The target was guanine deaminase from Actinomycetes.

Target sequence: MGSPPEGRVKSGTAGYGRTMIVSAPTTADLPYLRRCVDLARAALDEGDEPFGSLLVHEGVIVFEDRNRVSGGDATRHPEFEIARWAAEHLTPAQRAAALTYTSGEHCAMCSAAHAWVGLGRIAYAGSTEQLVAWHAAWGLAPSPVTPLPINAVAPGVPVAGPEPSLADELRALHARAAGVDA

Starting binder: DDDDDDLDDDELREFLEEAFREAIENGKPITVSSLIEDFEAYRKKKGIKGPASEKELRIILKVMKKMKKEYKKR

In silico complex, binder last:
């Protein structure tokens, strides 16, 4: 697939009039991404994996969560909880207008859930590509799930990331989670 | 007369403010999501199902903003 149908940075050929474009986060995204990293740190401090996410409607955080896999349910991803919560508590129009922020790019499970419930734009601080590269450099075993970027699973979802100003902090959190003195 | 159900805005606002106060007094966490969930329970008691309308959601968000300001100063 050398010639994508959209072929541009923004908008174009995706279903529902959206393009698979990974743009840079904006200045307005930064406080929310910072909060997601803080949630990720809180998860790690409590023995979970360092991931945090939140959902914004009209400039207000309406839901936030952090990774809770240490209790024995490896599906307790904050991005997944956002999708479940939004499906239960928001109308389809509210979901489509809502903005999702996350410390780490959605995995395949979370990307699918996000698309199925009709949620809008995602901004992420750290990309799947970065995490894969860090884990490879640290010699960690591969995940049981193929590390697909969001748009490989959900091609119509607008995305922004990664955020360079948070990269060193995120890498340090993930190194700590892995037990690595990098 | 349809406005009588919309005039429940003041009643709804008072309900949410009380729910906020009760959570504070009982040491329970308060988030926008918990207020949304409380509001839905309140609406369900009145026989209304489904998510908050935009108007109702704005009331919830205004109450949250107001009450957080009041309690941060204390």
């Amino acid at each position: 697939m050398g010639s994508p149908p959209e072929g541009r940075v923004k908008s174009g050929t995706a279903g529902y009039g959206r393009t698979m474009i990974v743009s840079a986060p904006t200045t307005a995204d930064l406080p929310y991404l910072r909060r997601c990293v803080d949630l990720a740190r809180a998860a790690l401090d409590e023995g979970d994996e360092p991931f945090g996410s939140l959902l914004v409607h009209e400039g207000v955080i309406v839901f936030e969560d952090r990774n809770r896999v240490s209790g024995g349910d490896a599906t307790r991803h904050p991005e997944f909880e956002i999708a479940r919560w939004a499906a239960e508590h928001l109308t389809p129009a509210q979901r489509a207008a809502a903005l999702t922020y996350t410390s780490g790019e959605h995995c395949a499970m979370c990307s699918a859930a996000h698309a199925w419930v009709g949620l809008g734009r995602i901004a992420y601080a750290g990309s799947t590509e970065q995490l894969v590269a860090w884990h490879a450099a640290w010699g960690l075993a591969p995940s049981p799930v193929t590390p697909l970027p969001i748009n490989a699973v959900a091609p119509g979802v607008p995305v922004a990331g990664p955020e360079p100003s948070l990269a060193d902090e995120l890498r340090a959190l993930h190194a700590r989670a892995a037990g690595v003195d990098a | 007369d349809d406005d009588d159900d919309d005039l429940d805005d003041d009643e709804l606002r008072e309900f949410l403010e009380e729910a906020f106060r009760e959570a504070i007094e009982n040491g329970k966490p308060i988030t926008v999501s918990s207020l949304i969930e409380d509001f839905e329970a309140y609406r369900k008691k009145k026989g209304i199902k489904g998510p908050a309308s935009e108007k109702e959601l704005r009331i919830i968000l205004k109450v949250m903003k107001k009450m957080k300001k009041e309690y941060k100063k204390r």

All structures and binding effects described here were computed, and none was observed experimentally.

## Variant 1

The first variant, L57->V + L61->V, was predicted to destabilize binding. Both leucines sat in the binder's third helix, L57 against target H57 and L61 against target V60. With valines there, the binder had no reliable placement. Valine is shorter and less comfortable in a helix, but either substitution could have been responsible.

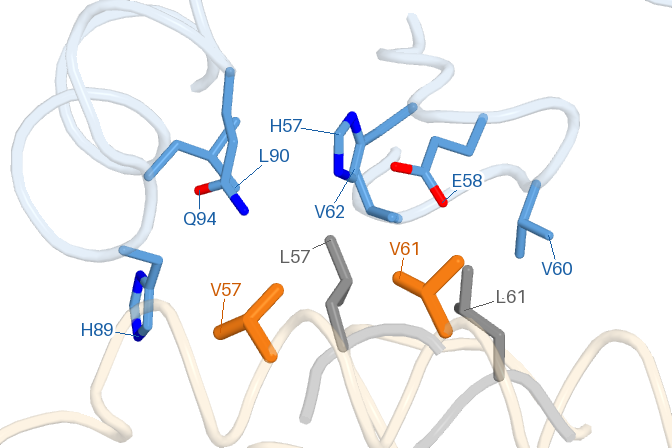
L57->V + L61->V near target H57, V60 and V62, with old side chains gray, new ones orange and target residues blue. Dashes in these pictures mark polar contacts in a single prediction; the text counts only contacts that most of the models share.

## Variant 2

With E40->Q, the predicted complex was tighter than the starting one, and this became the running best. In the binder's second helix, E40 had hydrogen-bonded to and rested against target H89. Glutamine kept both interactions, and binder E37 now also lay against H89. The amide preserved reach while removing a negative charge, which may have helped near target E88.

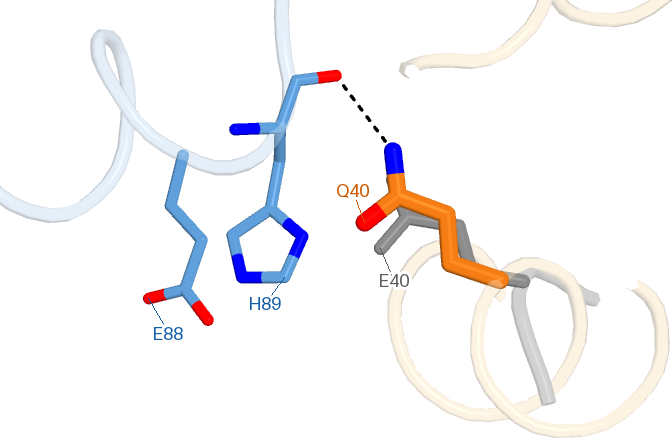
E40->Q with target E88 and H89.

## Variant 3

Predicted binding worsened with V32->M + L57->H. In the second helix, methionine extended binder V32's contact with target V62 to include V60. The new binder histidine, however, only grazed target H57, L90 and Q94. Losing the leucine's packing may have outweighed the added reach, though the two effects were not separated.

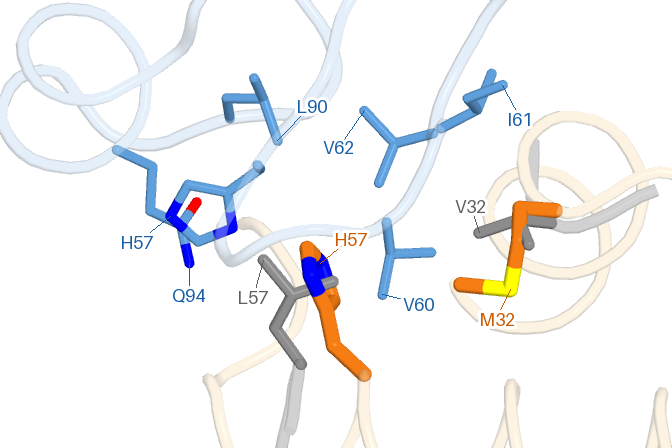
V32->M + L57->H with target H57, V60, V62, L90 and Q94.

## Variant 4

The pair E37->I + P51->L was computed to be destabilizing. Isoleucine still touched target H89 but could not make binder E37's hydrogen bond to target W85. In the loop between the second and third helices, leucine kept P51's contacts with target H89, L90 and T91 and added E88, while binder L61 gained target H57 and V62. The extra packing perhaps failed to repay the lost bond or the proline's rigidity.

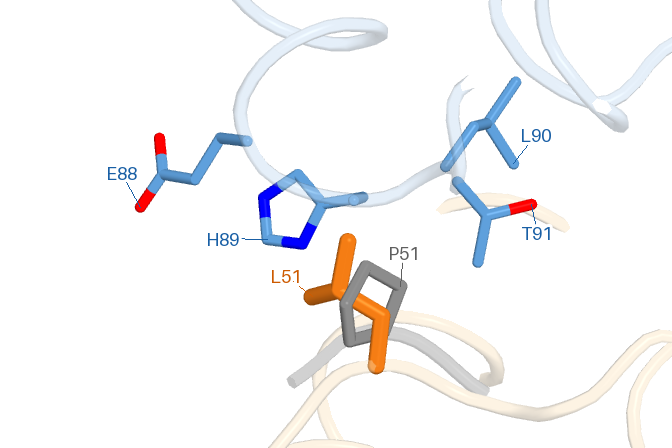
P51->L with target E88, H89, L90 and T91.

## Variant 5

The complex bearing E37->Y + Q40->M was predicted to be far looser than with the running best, and no convincing arrangement emerged. The substitutions replaced both binder side chains that hydrogen-bonded to target W85 and H89. That helical face of the target seemed to prefer polar partners, although tyrosine's bulk could also have interfered.

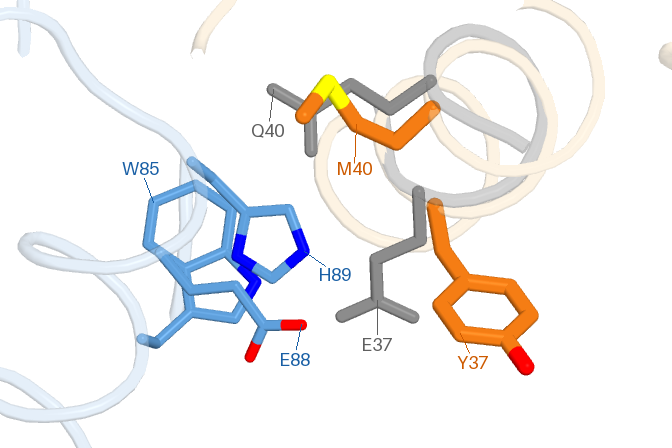
E37->Y + Q40->M with target W85, E88 and H89.

## Variant 6

Predicted binding held steady with A52->P, which was not carried forward. This binder loop residue hydrogen-bonded to target Q94 through its backbone, and proline kept the bond. Since proline has no amide hydrogen, the carbonyl was presumably the partner.

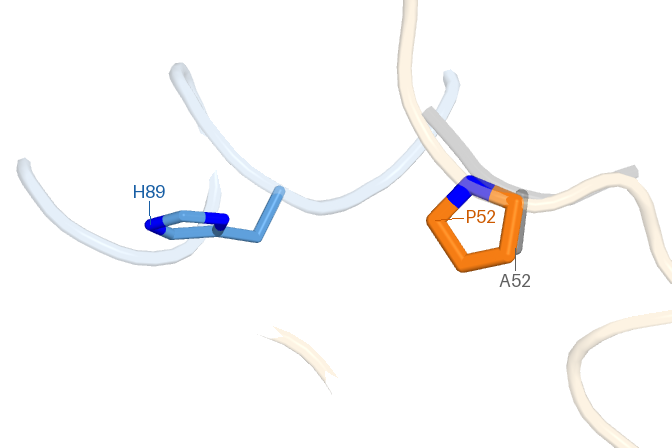
A52->P with target H89.

## Variant 7

The variant S33->E + S53->M was strongly destabilizing in the prediction, leaving the binder without a well-defined position. In the second helix, binder S33 had made a backbone-to-backbone hydrogen bond with target V62 and nestled against F63 and W85, whereas loop residue S53 only brushed target Q94. A long, charged side chain against those aromatic rings was the likelier problem, but methionine could have contributed.

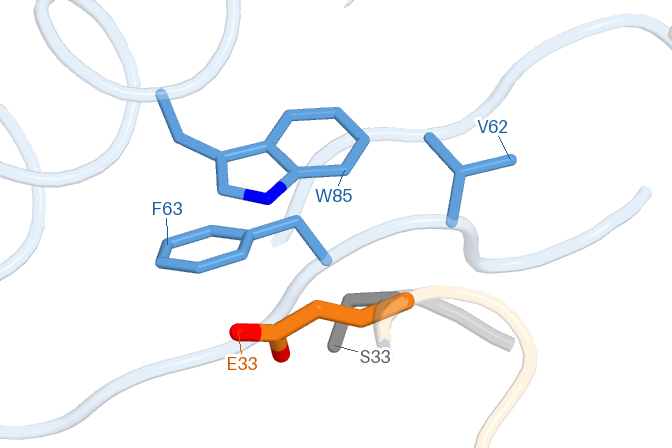
S33->E with target V62, F63 and W85.

## Variant 8

With P51->D alone, the modelled complex was much looser and could not be placed with confidence. The binder's proline had offered a rigid, nonpolar surface to target H89, L90 and T91. Aspartate probably spoiled that fit while bringing a negative charge toward target E88.

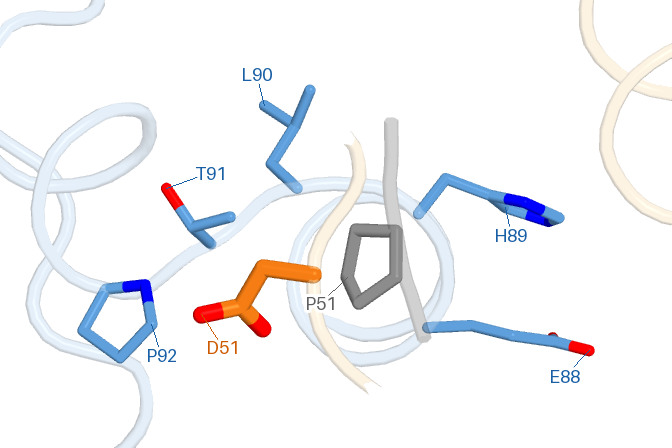
P51->D laid onto the earlier design's pose, with target E88, H89, L90, T91 and P92.

## Variant 9

Computed binding worsened with S33->Q. Glutamine still lay against target F63 and W85, but the backbone bond to V62 disappeared. Binder Q40 also lost its hydrogen bond to target H89, although binder V32 gained target V60. The larger side chain apparently displaced the helix, suggesting that size mattered here even without a charge.

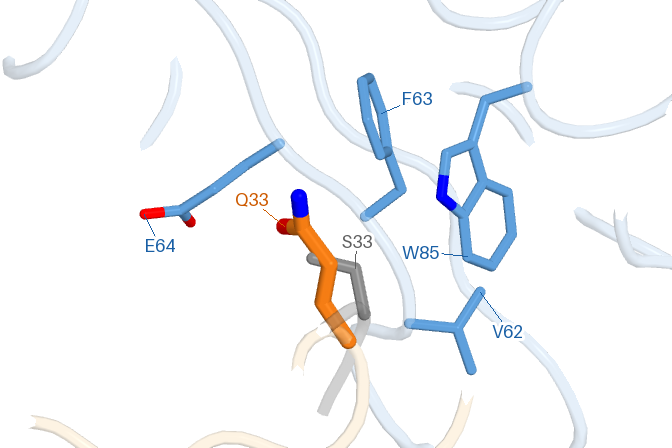
S33->Q with target V62, F63, E64 and W85.

## Variant 10

The substitution L57->I was predicted to be severely destabilizing. Binder L57 had leaned on target H57, and with isoleucine no dependable complex was found. The two side chains are isomers, so shape or helix preference was the likely cause. Like the earlier valine, isoleucine branches right beside the backbone.

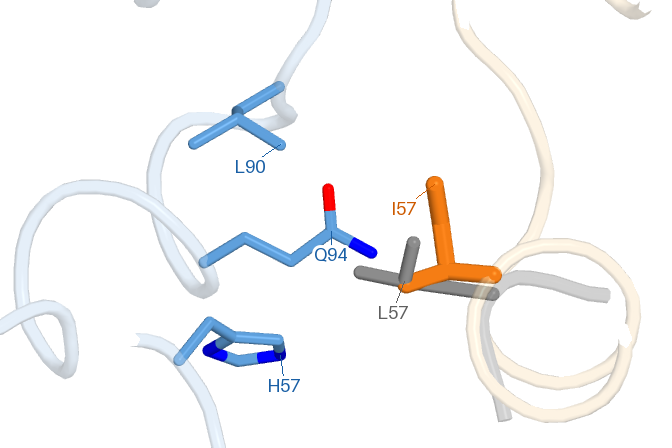
L57->I with target H57, L90 and Q94.

## Variant 11

The binder bearing Q40->N + E54->K was expected to form a far looser complex, and its placement became uncertain. Asparagine shortened the side chain that reached target H89. Lysine replaced a third-helix glutamate that hydrogen-bonded to target H57 and Q94, and could not accept such bonds. Any benefit from reversing the charge near target E58 did not rescue the pair.

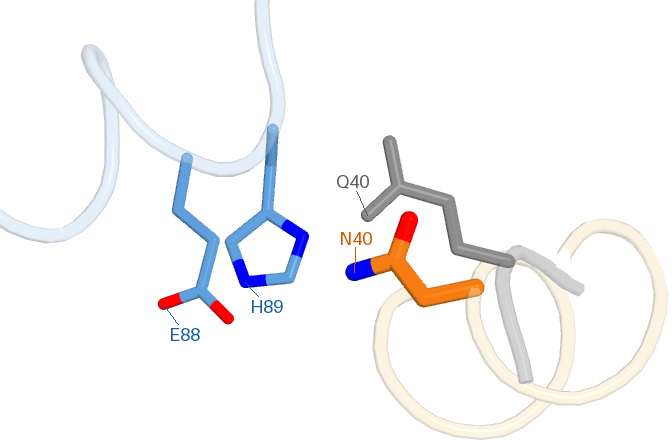
Q40->N laid onto the earlier design's pose, with target E88 and H89.

## Variant 12

Predicted binding improved greatly with S33->A + L61->Y, making this the running best. Alanine kept serine's backbone bond to target V62 and its contacts with F63 and W85. Tyrosine retained the leucine's contact with target V60, added V62 and hydrogen-bonded to H57.

The surrounding binder residues adjusted. V32 reached target V60, E54 lost its bond to target H57 but settled against Q94, and L57 came away from target H57. Alanine plausibly suited a tight, nonpolar spot, while tyrosine supplied a ring for the valines and a polar tip for the histidine. Neither was tried alone, so the credit belonged to the pair.

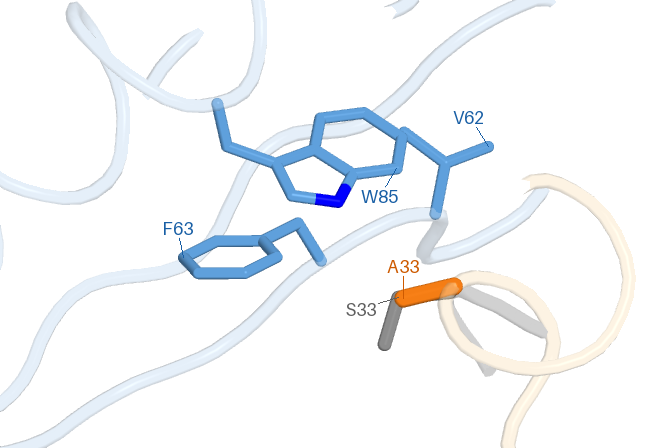
S33->A with target V62, F63 and W85.

## Variant 13

The variant N26->A + E54->D was computed to stabilize binding and became the running best. Binder position 26, in the first helix, made no lasting target contact before or after. Aspartate kept the hydrogen bond to target Q94, no longer packed against it, and remained near the like-charged target E58. These contacts did not explain the gain.

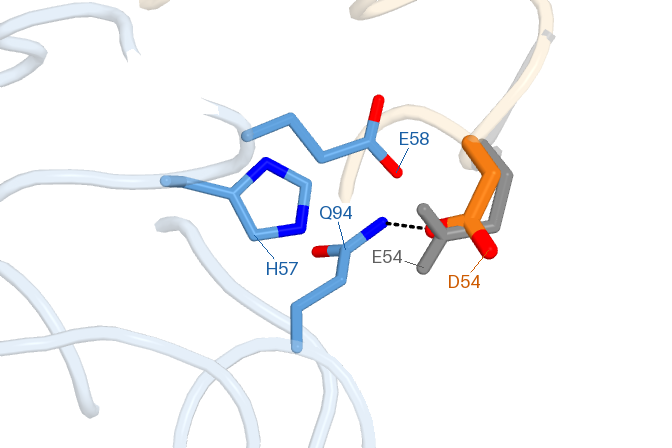
E54->D with target H57, E58 and Q94.

## Variant 14

With D8->S + K65->R, the predicted complex was about as tight as with the running best, and neither substitution was kept. Binder position 8, in an early loop, and position 65, in the third helix, had no persistent target contact with either side chain.

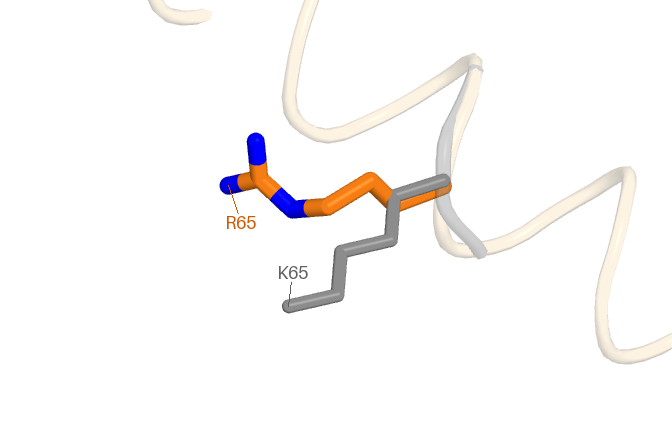
K65->R, with no target residue close enough to be drawn.

## Variant 15

Predicted binding was again steady with A52->P, now on the newer running best, and it was not retained. The backbone bond to target Q94 survived, while binder I36 lost contact with target V62 at no evident cost.

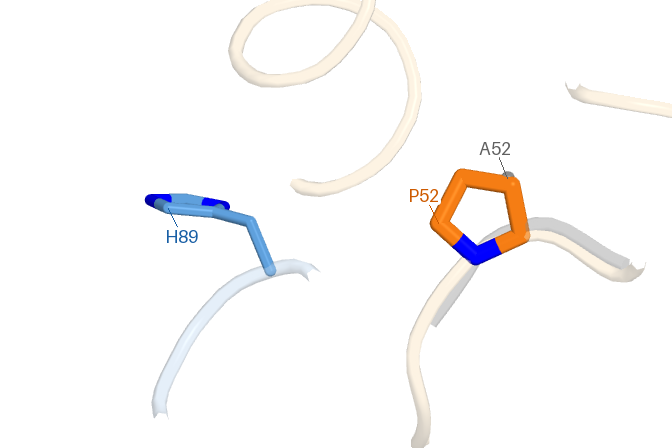
A52->P with target H89.

## The final design

The best design was variant 13, carrying N26->A + S33->A + E40->Q + E54->D + L61->Y. It had a confidently modelled interface and was predicted to bind far better than the start.

Final binder: DDDDDDLDDDELREFLEEAFREAIEAGKPITVASLIEDFQAYRKKKGIKGPASDKELRIIYKVMKKMKKEYKKR

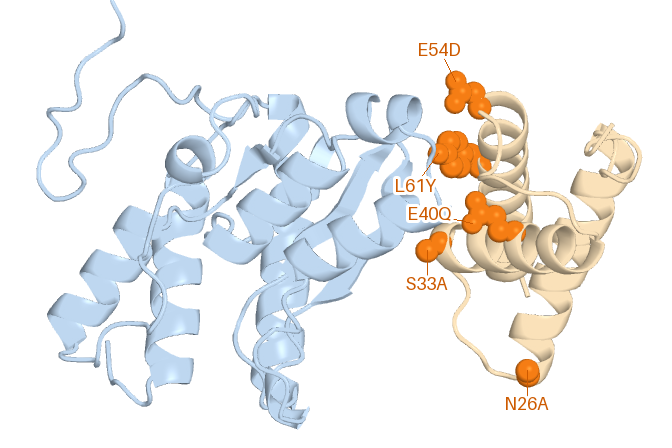
The whole final complex, with the target pale blue, the binder pale orange and side chains that differ from the start as orange spheres.

## What the target wanted

Along the target's V60 to F63 strand and neighboring W85, the predictions favored nonpolar packing from binder V32 and I36, with a small residue at 33 preserving the backbone bond to target V62. Together with A33, they favored tyrosine at 61, covering target V60 and V62 and bonding to H57.

At target W85 and H89, they favored hydrogen-bonding partners with enough reach, binder E37 and Q40. The binder loop did best with P51 against target H89, L90 and T91, and tolerated alanine or proline at 52. In the third helix, D54 and L57 met target Q94, while binder R58, never varied, formed a salt bridge with target E58.

The clearest things to avoid were glutamine at binder position 33, aspartate at 51 and isoleucine at 57, each predicted to weaken binding on its own. Nonpolar replacements at 37 or 40, asparagine at 40 and lysine at 54 were also suspect, but were seen only in combinations.